Side-chain replacements in a minibinder against a bacterial YgjP-like metallopeptidase

The starting design was a 72-residue minibinder modelled against a bacterial YgjP-like metallopeptidase domain-containing protein. All structures and binding effects described here were computed, and none was measured.

Target sequence: MIEKIYKKIFGRSIRRVKQRRVTKKIDSNYLQQKETARSIIVPRVEFWAQKMGVTYNRVAIRNQKTRWGSCSAKGNLNFNYRIAFLPTKMMDYVIVHELCHLKEMNHSSRFWALVAGVLPDYKRIHNEMKAMKIK

Starting binder: QEEDEIVFEIDTPDGSFELVLDRSTRKLYLDVEDESTSEEFVEKLREFNKAIAAALKEAGISYEPVMEFELQ

The two are predicted to dock like this:
């Protein structure tokens, strides 16, 4: 299914598909820290949104193991609670990254130009975060 | 809240990405790795994500396609 659909749309074959399953029971640490994280993240989102001149629909705090944040086409922002406990520069980068998706929903050159306009040092922070594992 | 995801790490001549089936929320995420990805490739990935969701729906499993561009 995946391989056939990819070939139809892209005209090329997938080289490799690796499957894994990620499951976790409800984390009591997350439940205790969720509201603390919200109290840190939401004001930073408001600060950056106002500075950047963008509007968003809502902010949700999540306990995902596969990503730091996301933005839907409807302007719903999701943030991993763990970003509240990262160095401020990394938390701000995730927030700015997702806010830029309100203007560009892909990772085009235009999108990265928006990020660079807010955080000129983003590439260093981006690379530091790619080396990290969400725990 | 529970995490229950099936992750497909997909390597292609055009780039690498992840297709994530979040079984707890019934959302189908397409997660693109970095800034080097071309705009043309990303637009085709949007079409791909929707096609995967449609194929799953034909098999009796509804997933909402979501384009997410995030840091790992």
């Amino acid at each position: 299914m995946i391989e056939k659909i990819y070939k139809k749309i892209f005209g090329r074959s997938i080289r490799r598909v690796k499957q894994r399953r990620v499951t976790k029971k409800i984390d009591s640490n997350y439940l205790q820290q969720k509201e603390t994280a919200r109290s840190i993240i939401v004001p930073r989102v408001e600060f950056w949104a106002q500075k950047m001149g963008v509007t968003y629909n809502r902010v949700a705090i999540r306990n995902q193991k596969t990503r730091w944040g996301s933005c839907s086409a409807k302007g719903n922002l999701n943030f991993n609670y763990r970003i509240a406990f990262l160095p401020t520069k990394m938390m701000d980068y995730v927030i700015v990254h997702e806010l830029c998706h309100l203007k560009e929903m892909n990772h085009s050159s235009r999108f990265w130009a928006l990020v660079a306009g807010v955080l000129p040092d983003y590439k260093r922070i981006h690379n530091e975060m790619k080396a990290m594992k969400i725990k | 809240q529970e995490e229950d995801e099936i992750v497909f790490e997909i390597d292609t001549p055009d780039g690498s990405f992840e297709l994530v089936l979040d079984r707890s929320t019934r959302k189908l995420y397409l997660d693109v790795e970095d800034e080097s990805t071309s705009e043309e490739f990303v637009e085709k990935l949007r079409e791909f994500n929707k096609a995967i969701a449609a194929a799953l729906k034909e098999a009796g499993i509804s997933y909402e396609p979501v384009m997410e561009f995030e840091l790992q």

The binder's first strand paired backbone to backbone with the target strand from R15 to V22. Its helix, around F48, covered a greasy patch formed by target I2, I5, Y6, I9 and F10. Its fourth strand set binder F69 beside target H101 and binder L71 against target W68. Each mutant was built on the incumbent, the best design up to that point, and compared with it.

The first mutant carried V7K and A55Y. Binder V7 had rested on target R20, and binder A55 on target M1. I'd call the pair neutral for predicted binding, and the incumbent stayed. The lysine kept the backbone pairing and touched target V22, but lay near the positive charges of target R20 and R67. The tyrosine reached target I5. New packing may have offset the repulsion.

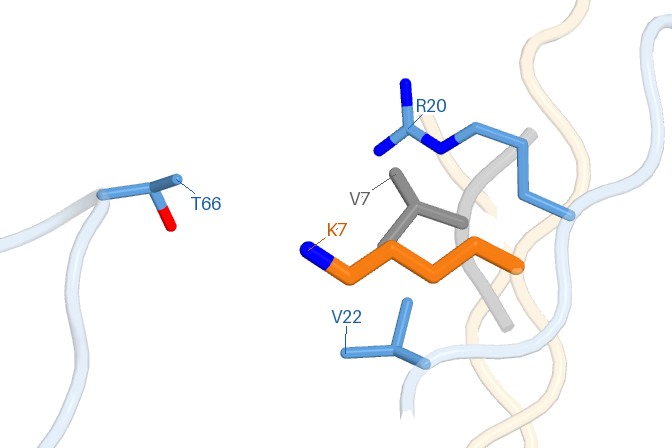
V7K beside target R20, V22 and T66, with the old side chain gray, the new one orange and target residues blue. The close-ups each come from a single predicted structure, whose polar contacts are dashed; the text follows the consensus of the predictions, so the two can differ.

Next came E5K and L19R. Binder E5 had paired with target V22, hydrogen-bonded to target T66 and formed a salt bridge with target R67, while binder L19 lay on target I2. With these replacements, the predicted complex was weaker. No reliable pose emerged. A lysine facing arginine and a charge on a hydrophobic patch were both plausible causes.

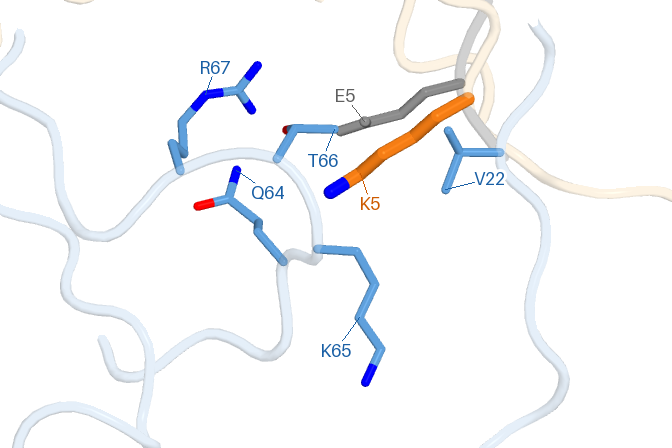
E5K laid onto the earlier pose, near target V22, T66 and R67.

V42L, M67F and L71F went in together. Binder V42 had no steady target contact, M67 grazed target C71 and M105, and L71 sat against target W68, Y93, V94 and H97. Predicted affinity came out at parity, and the incumbent stayed. The mutant's placement was uncertain, so the tie said little about any of these side chains.

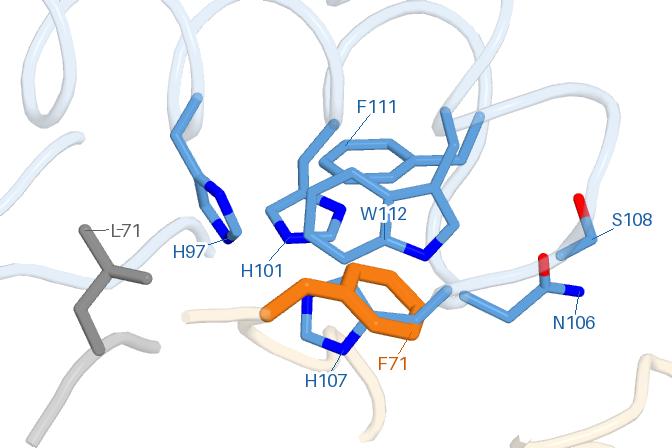
L71F laid onto the earlier pose, with target H97, H101, H107 and W112.

Another mutant combined L71F with V7I and F69M. Binder L71 and V7 had the contacts just described, and F69 lay against target H101, M105, N106 and H107. I'd call this a predicted winner, and it became the incumbent. All three new side chains kept their predecessors' partners, and binder I6 gained packing on target R21. A better fit within the same sites seemed likely, though no single replacement could be credited.

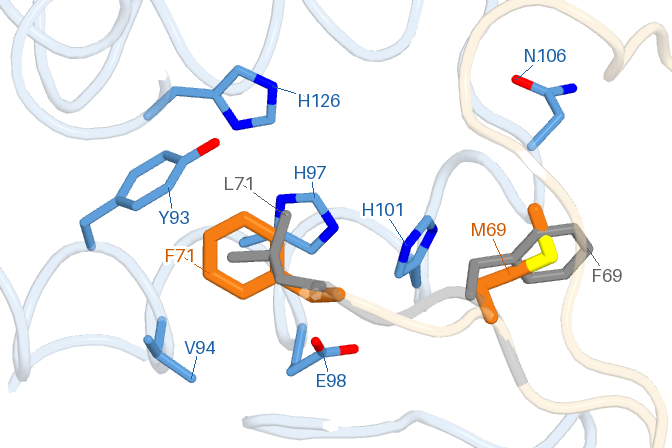
L71F and F69M among target Y93, V94, H97, H101 and N106.

D11E was paired with M67F. Binder D11 had formed a salt bridge with target R15, and M67 had only brushed target C71, S72, A73 and M105. Once they were introduced, the modelled complex was about as tight as before, and neither was kept. The glutamate held the backbone pairing and bridged to target R16 instead. The phenylalanine paired with the backbone of target C71 and packed on target H101, M105 and N106. Contacts lost elsewhere may have cancelled these additions.

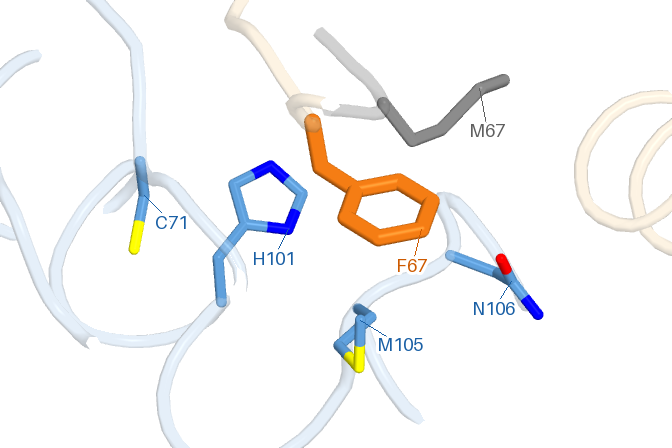
M67F near target C71, H101, M105 and N106, with the old binder laid onto the new pose.

L19F, K44E and F71L followed. Binder L19 had touched target I2, K44 had lain across target I9 and F10, and F71 had occupied the site by target W68. The result was a loss in predicted affinity. Without a trustworthy pose, I could not separate the return to leucine from the two changes at the hydrophobic patch.

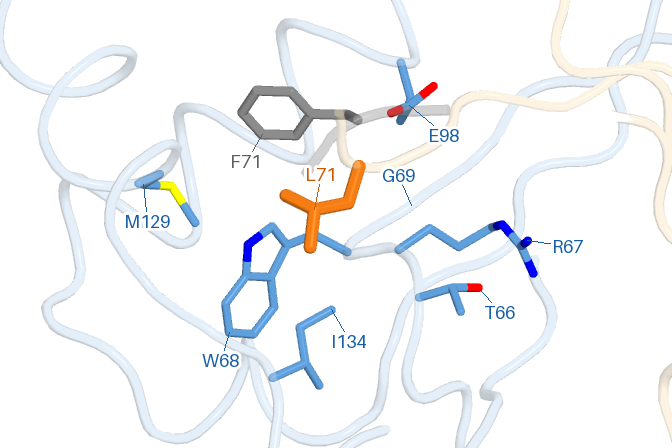
F71L laid onto the earlier pose, with target R67, W68, E98 and M129.

The next mutant carried D4Y and M67N. Binder D4 had made a salt bridge with target R21, while M67 made only glancing contact around target C71. I'd call the pair a loser for predicted binding. The complex could not be placed confidently. Losing the charge pair may have mattered, as may putting a polar amide on a strand in place of methionine.

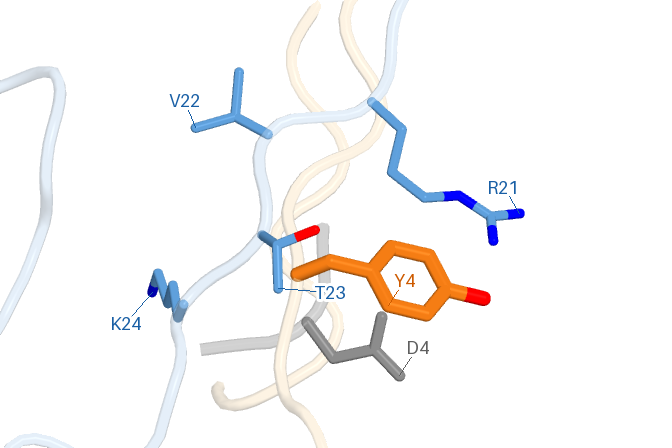
D4Y near target R21, V22, T23 and K24.

E5F, L56M and E68G were tried together. Binder E5 had paired with the backbone of target V22, L56 had touched target M1, and E68 had hydrogen-bonded to target S70. With them in place, the computed complex was weaker. Its pose was unresolved. Glycine removed the hydrogen-bonding side chain and tends to loosen strands, which made it one suspect.

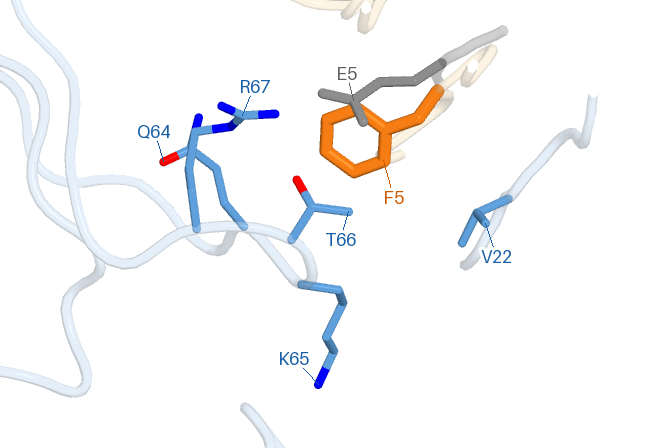
E5F beside target V22, K65, T66 and R67.

Then came E9Y and T12D. Binder E9 had formed a salt bridge with target R20, and T12 had hydrogen-bonded to target Y6 while packing on it and on target I14. Predicted affinity fell. No dependable pose was found, but the chemistry suggested two costs: a lost charge pair, and a carboxylate pressed against largely nonpolar neighbours.

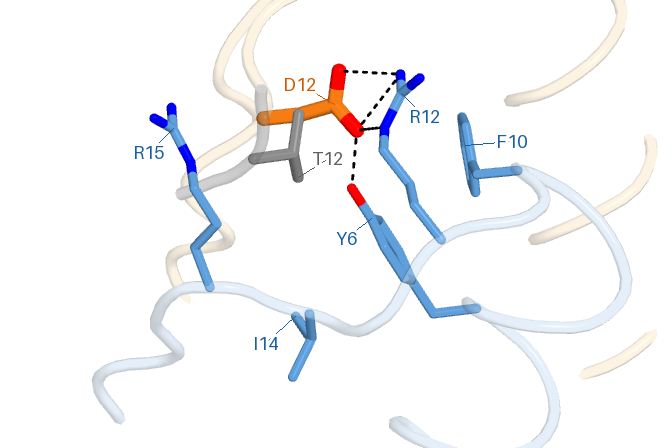
T12D among target Y6, F10, R12, I14 and R15.

D31I and E70A changed two acids near target R67. Binder D31 had made a salt bridge with it, and E70 had packed against it. I'd call this a winner for predicted binding by a wide margin, and it became the incumbent. The isoleucine now packed on target R67, and the alanine on target S70. Arginine has a hydrocarbon stem as well as a charged tip, and covering it may have been worth more than the salt bridge. Both new residues also suit a strand better than aspartate does, though their contributions were not separated.

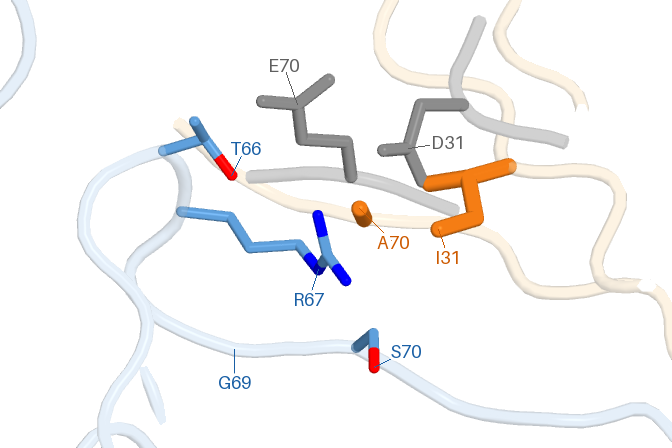
E70A and D31I beside target T66, R67, G69 and S70.

I7W came with V66G. Binder I7 had packed on target R20 and V22, and V66 had just grazed target S72. After these replacements, the predicted complex was far weaker. The tryptophan kept the same partners, while the glycine had no steady contact. Further along the fourth strand, binder E68 lost its hydrogen bond to target N78 and binder A70 left target S70. That hinted at a loosened strand, although the bulky tryptophan could not be cleared.

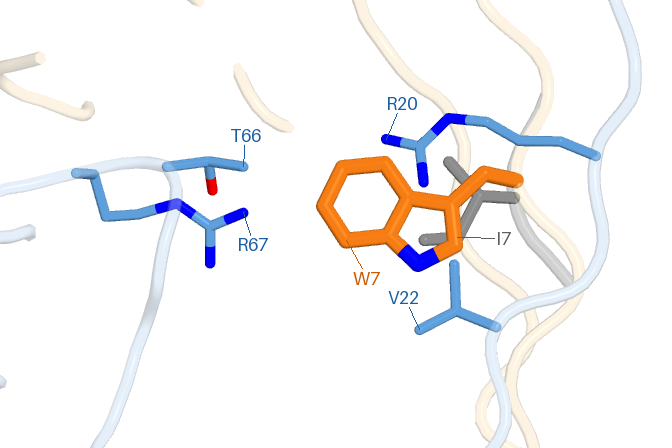
I7W against target R20, V22, T66 and R67.

E39Q and F41Y both fell in the binder's helix. E39 had made a salt bridge with target R110, and F41 had packed on target F10. The mutant showed a gain in predicted affinity and became the incumbent. The glutamine hydrogen-bonded to target N106, and the tyrosine kept a ring on target F10. In earlier models binder E39 had also sat near the like charge of target E104, so a neutral amide may have suited these mixed surroundings. The tyrosine could equally have contributed.

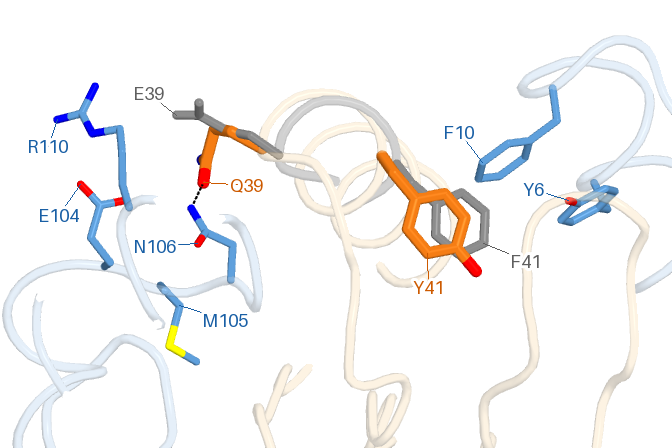
E39Q and F41Y with target F10, E104, N106 and R110.

E9I was combined with P13L. Binder E9 had bridged to target R20, and P13 had rested on target R12 and R15. I'd call the combination a predicted loser. The isoleucine kept the backbone pairing with target K18 but could not form the salt bridge, and the leucine touched only target R15. Both mutants that removed this glutamate had fared worse, consistent with a useful charge pair, though each carried another replacement.

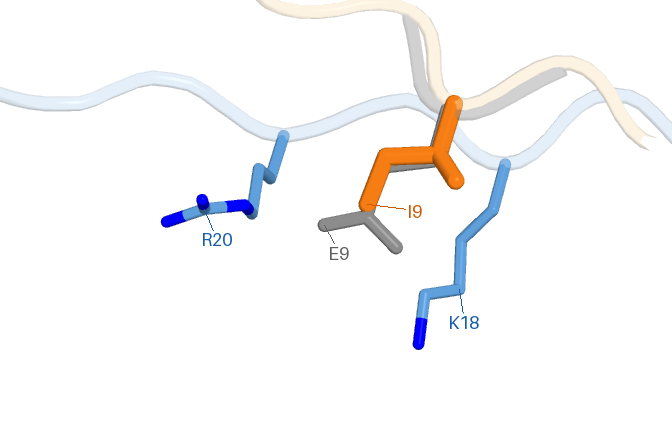
E9I beside target K18 and R20.

The next mutant held F17M, E33D and E35L. Binder F17 had packed on target Y6, and E33 had bridged to target R67. Binder E35 had hydrogen-bonded to target W112 and H126 and formed a salt bridge with target K130. When these went in, the modelled complex was much weaker. The methionine hardly reached target Y6, the shorter aspartate left target R67 for a backbone-mediated hydrogen bond with target H107, and the leucine only skimmed that histidine. Dismantling the loop's polar network probably accounted for part of the drop.

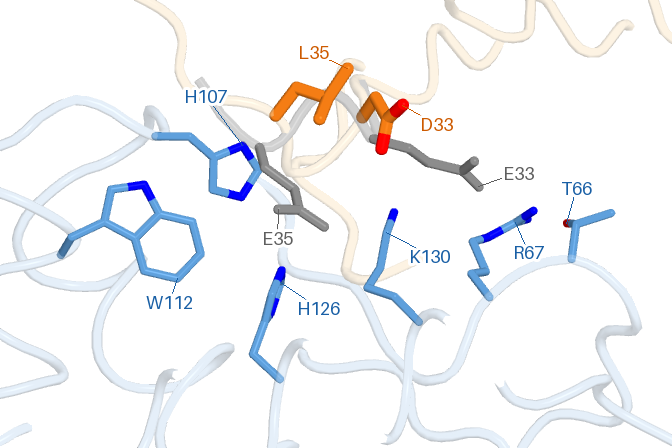
E35L and E33D with target R67, H107, W112, H126 and K130.

Q1H, D4S and A70V followed. Binder Q1 had brushed target T23, D4 had hydrogen-bonded to it, and A70 had packed on target S70. Predicted affinity dropped sharply. The histidine made no steady contact and the serine only faint ones. The valine touched target R67 as well as S70, and binder E33 lost its salt bridge to that arginine. Crowding at binder position 70 was one possible reason, and losing the aspartate was another.

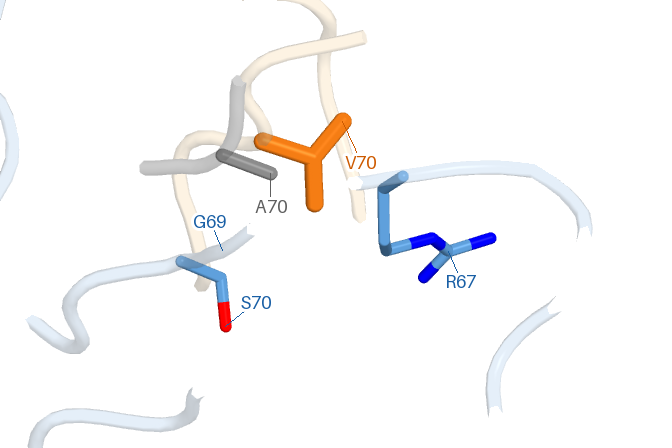
A70V next to target R67, G69 and S70.

I10V was paired with E64Q. Binder I10 had packed on target I14 and V17, and E64 had bridged to target K74. I'd call these neutral for predicted binding, and the incumbent stayed. The valine kept both hydrophobic partners, while the glutamine was barely in contact with target K74. A slightly smaller branched side chain apparently sufficed, and that salt bridge seemed dispensable.

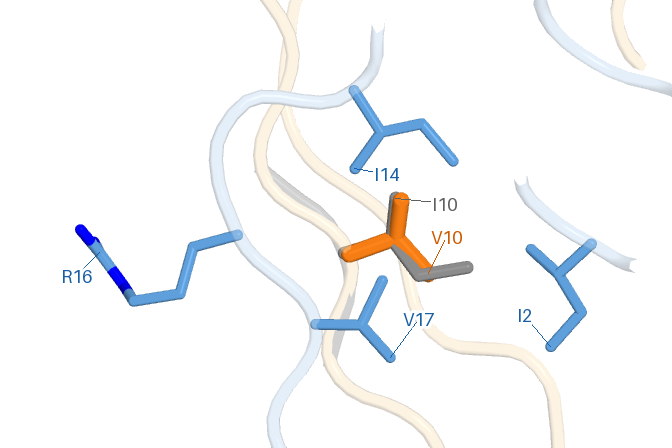
I10V among target I2, I14, R16 and V17.

I10Q, Y41S and Q72Y were made together. Binder I10 had lain on target I14 and V17, Y41 had covered target F10, and Q72 had made light contact around target W68. With them introduced, the predicted complex was far weaker. The glutamine lost target V17, the serine lost target F10, and the new tyrosine packed on target T66. The first strand's pairing also slipped, with binder D4 replacing E5 opposite target V22. Polar residues at two hydrophobic contacts were the likeliest cause.

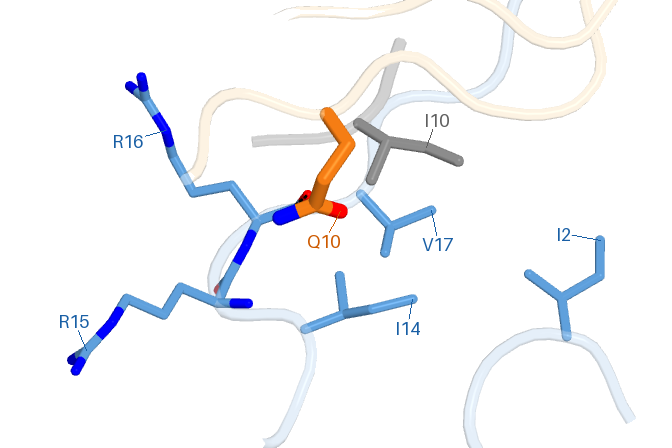
I10Q among target I2, I14, R15 and V17.

The best design overall was the incumbent established by E39Q and F41Y, which also carried V7I, F69M, L71F, D31I and E70A. Its predicted binding was far better than the start's, and its interface was modelled with confidence.

Final binder: QEEDEIIFEIDTPDGSFELVLDRSTRKLYLIVEDESTSQEYVEKLREFNKAIAAALKEAGISYEPVMEMAFQ

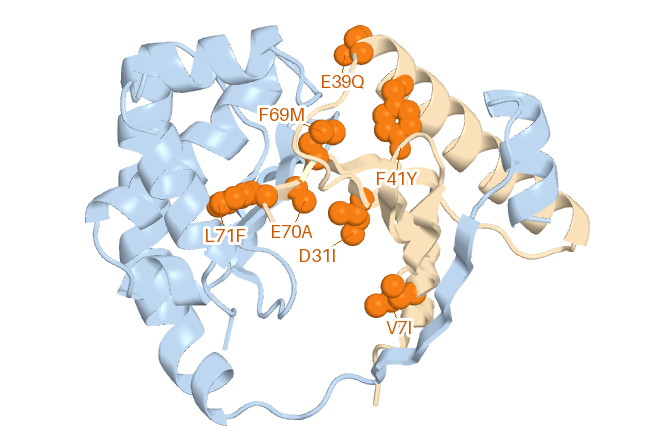
The final complex, with the target pale blue, the binder pale orange and side chains that differ from the start as orange spheres.

The predictions favored a binder that paired strands with the target at two places, along target R15 to V22 and along target W68 to C71. On the first strand they favored branched hydrophobic residues at binder positions 7 and 10, threonine at 12, and acids at 9 and 11 facing target arginines. The target's patch from I2 to F10 was best covered by nonpolar side chains, including aromatic rings at binder 17, 41 and 48. On the fourth strand, the favored set was methionine at binder 69 by target H101, a small alanine at 70, and phenylalanine at 71 against target W68, Y93, V94 and H97. Around it, the best model placed binder I31 on target R67, binder E33 and E35 against target R67 and K130, and a neutral Q39 by target N106.

The predictions disfavored mutants that put glycine in the fourth strand, placed polar or charged groups on hydrophobic contacts, or stripped the acids from binder positions 4, 9 and 35. Since replacements always came in groups, these preferences rested on combinations and remained inferences for any single position.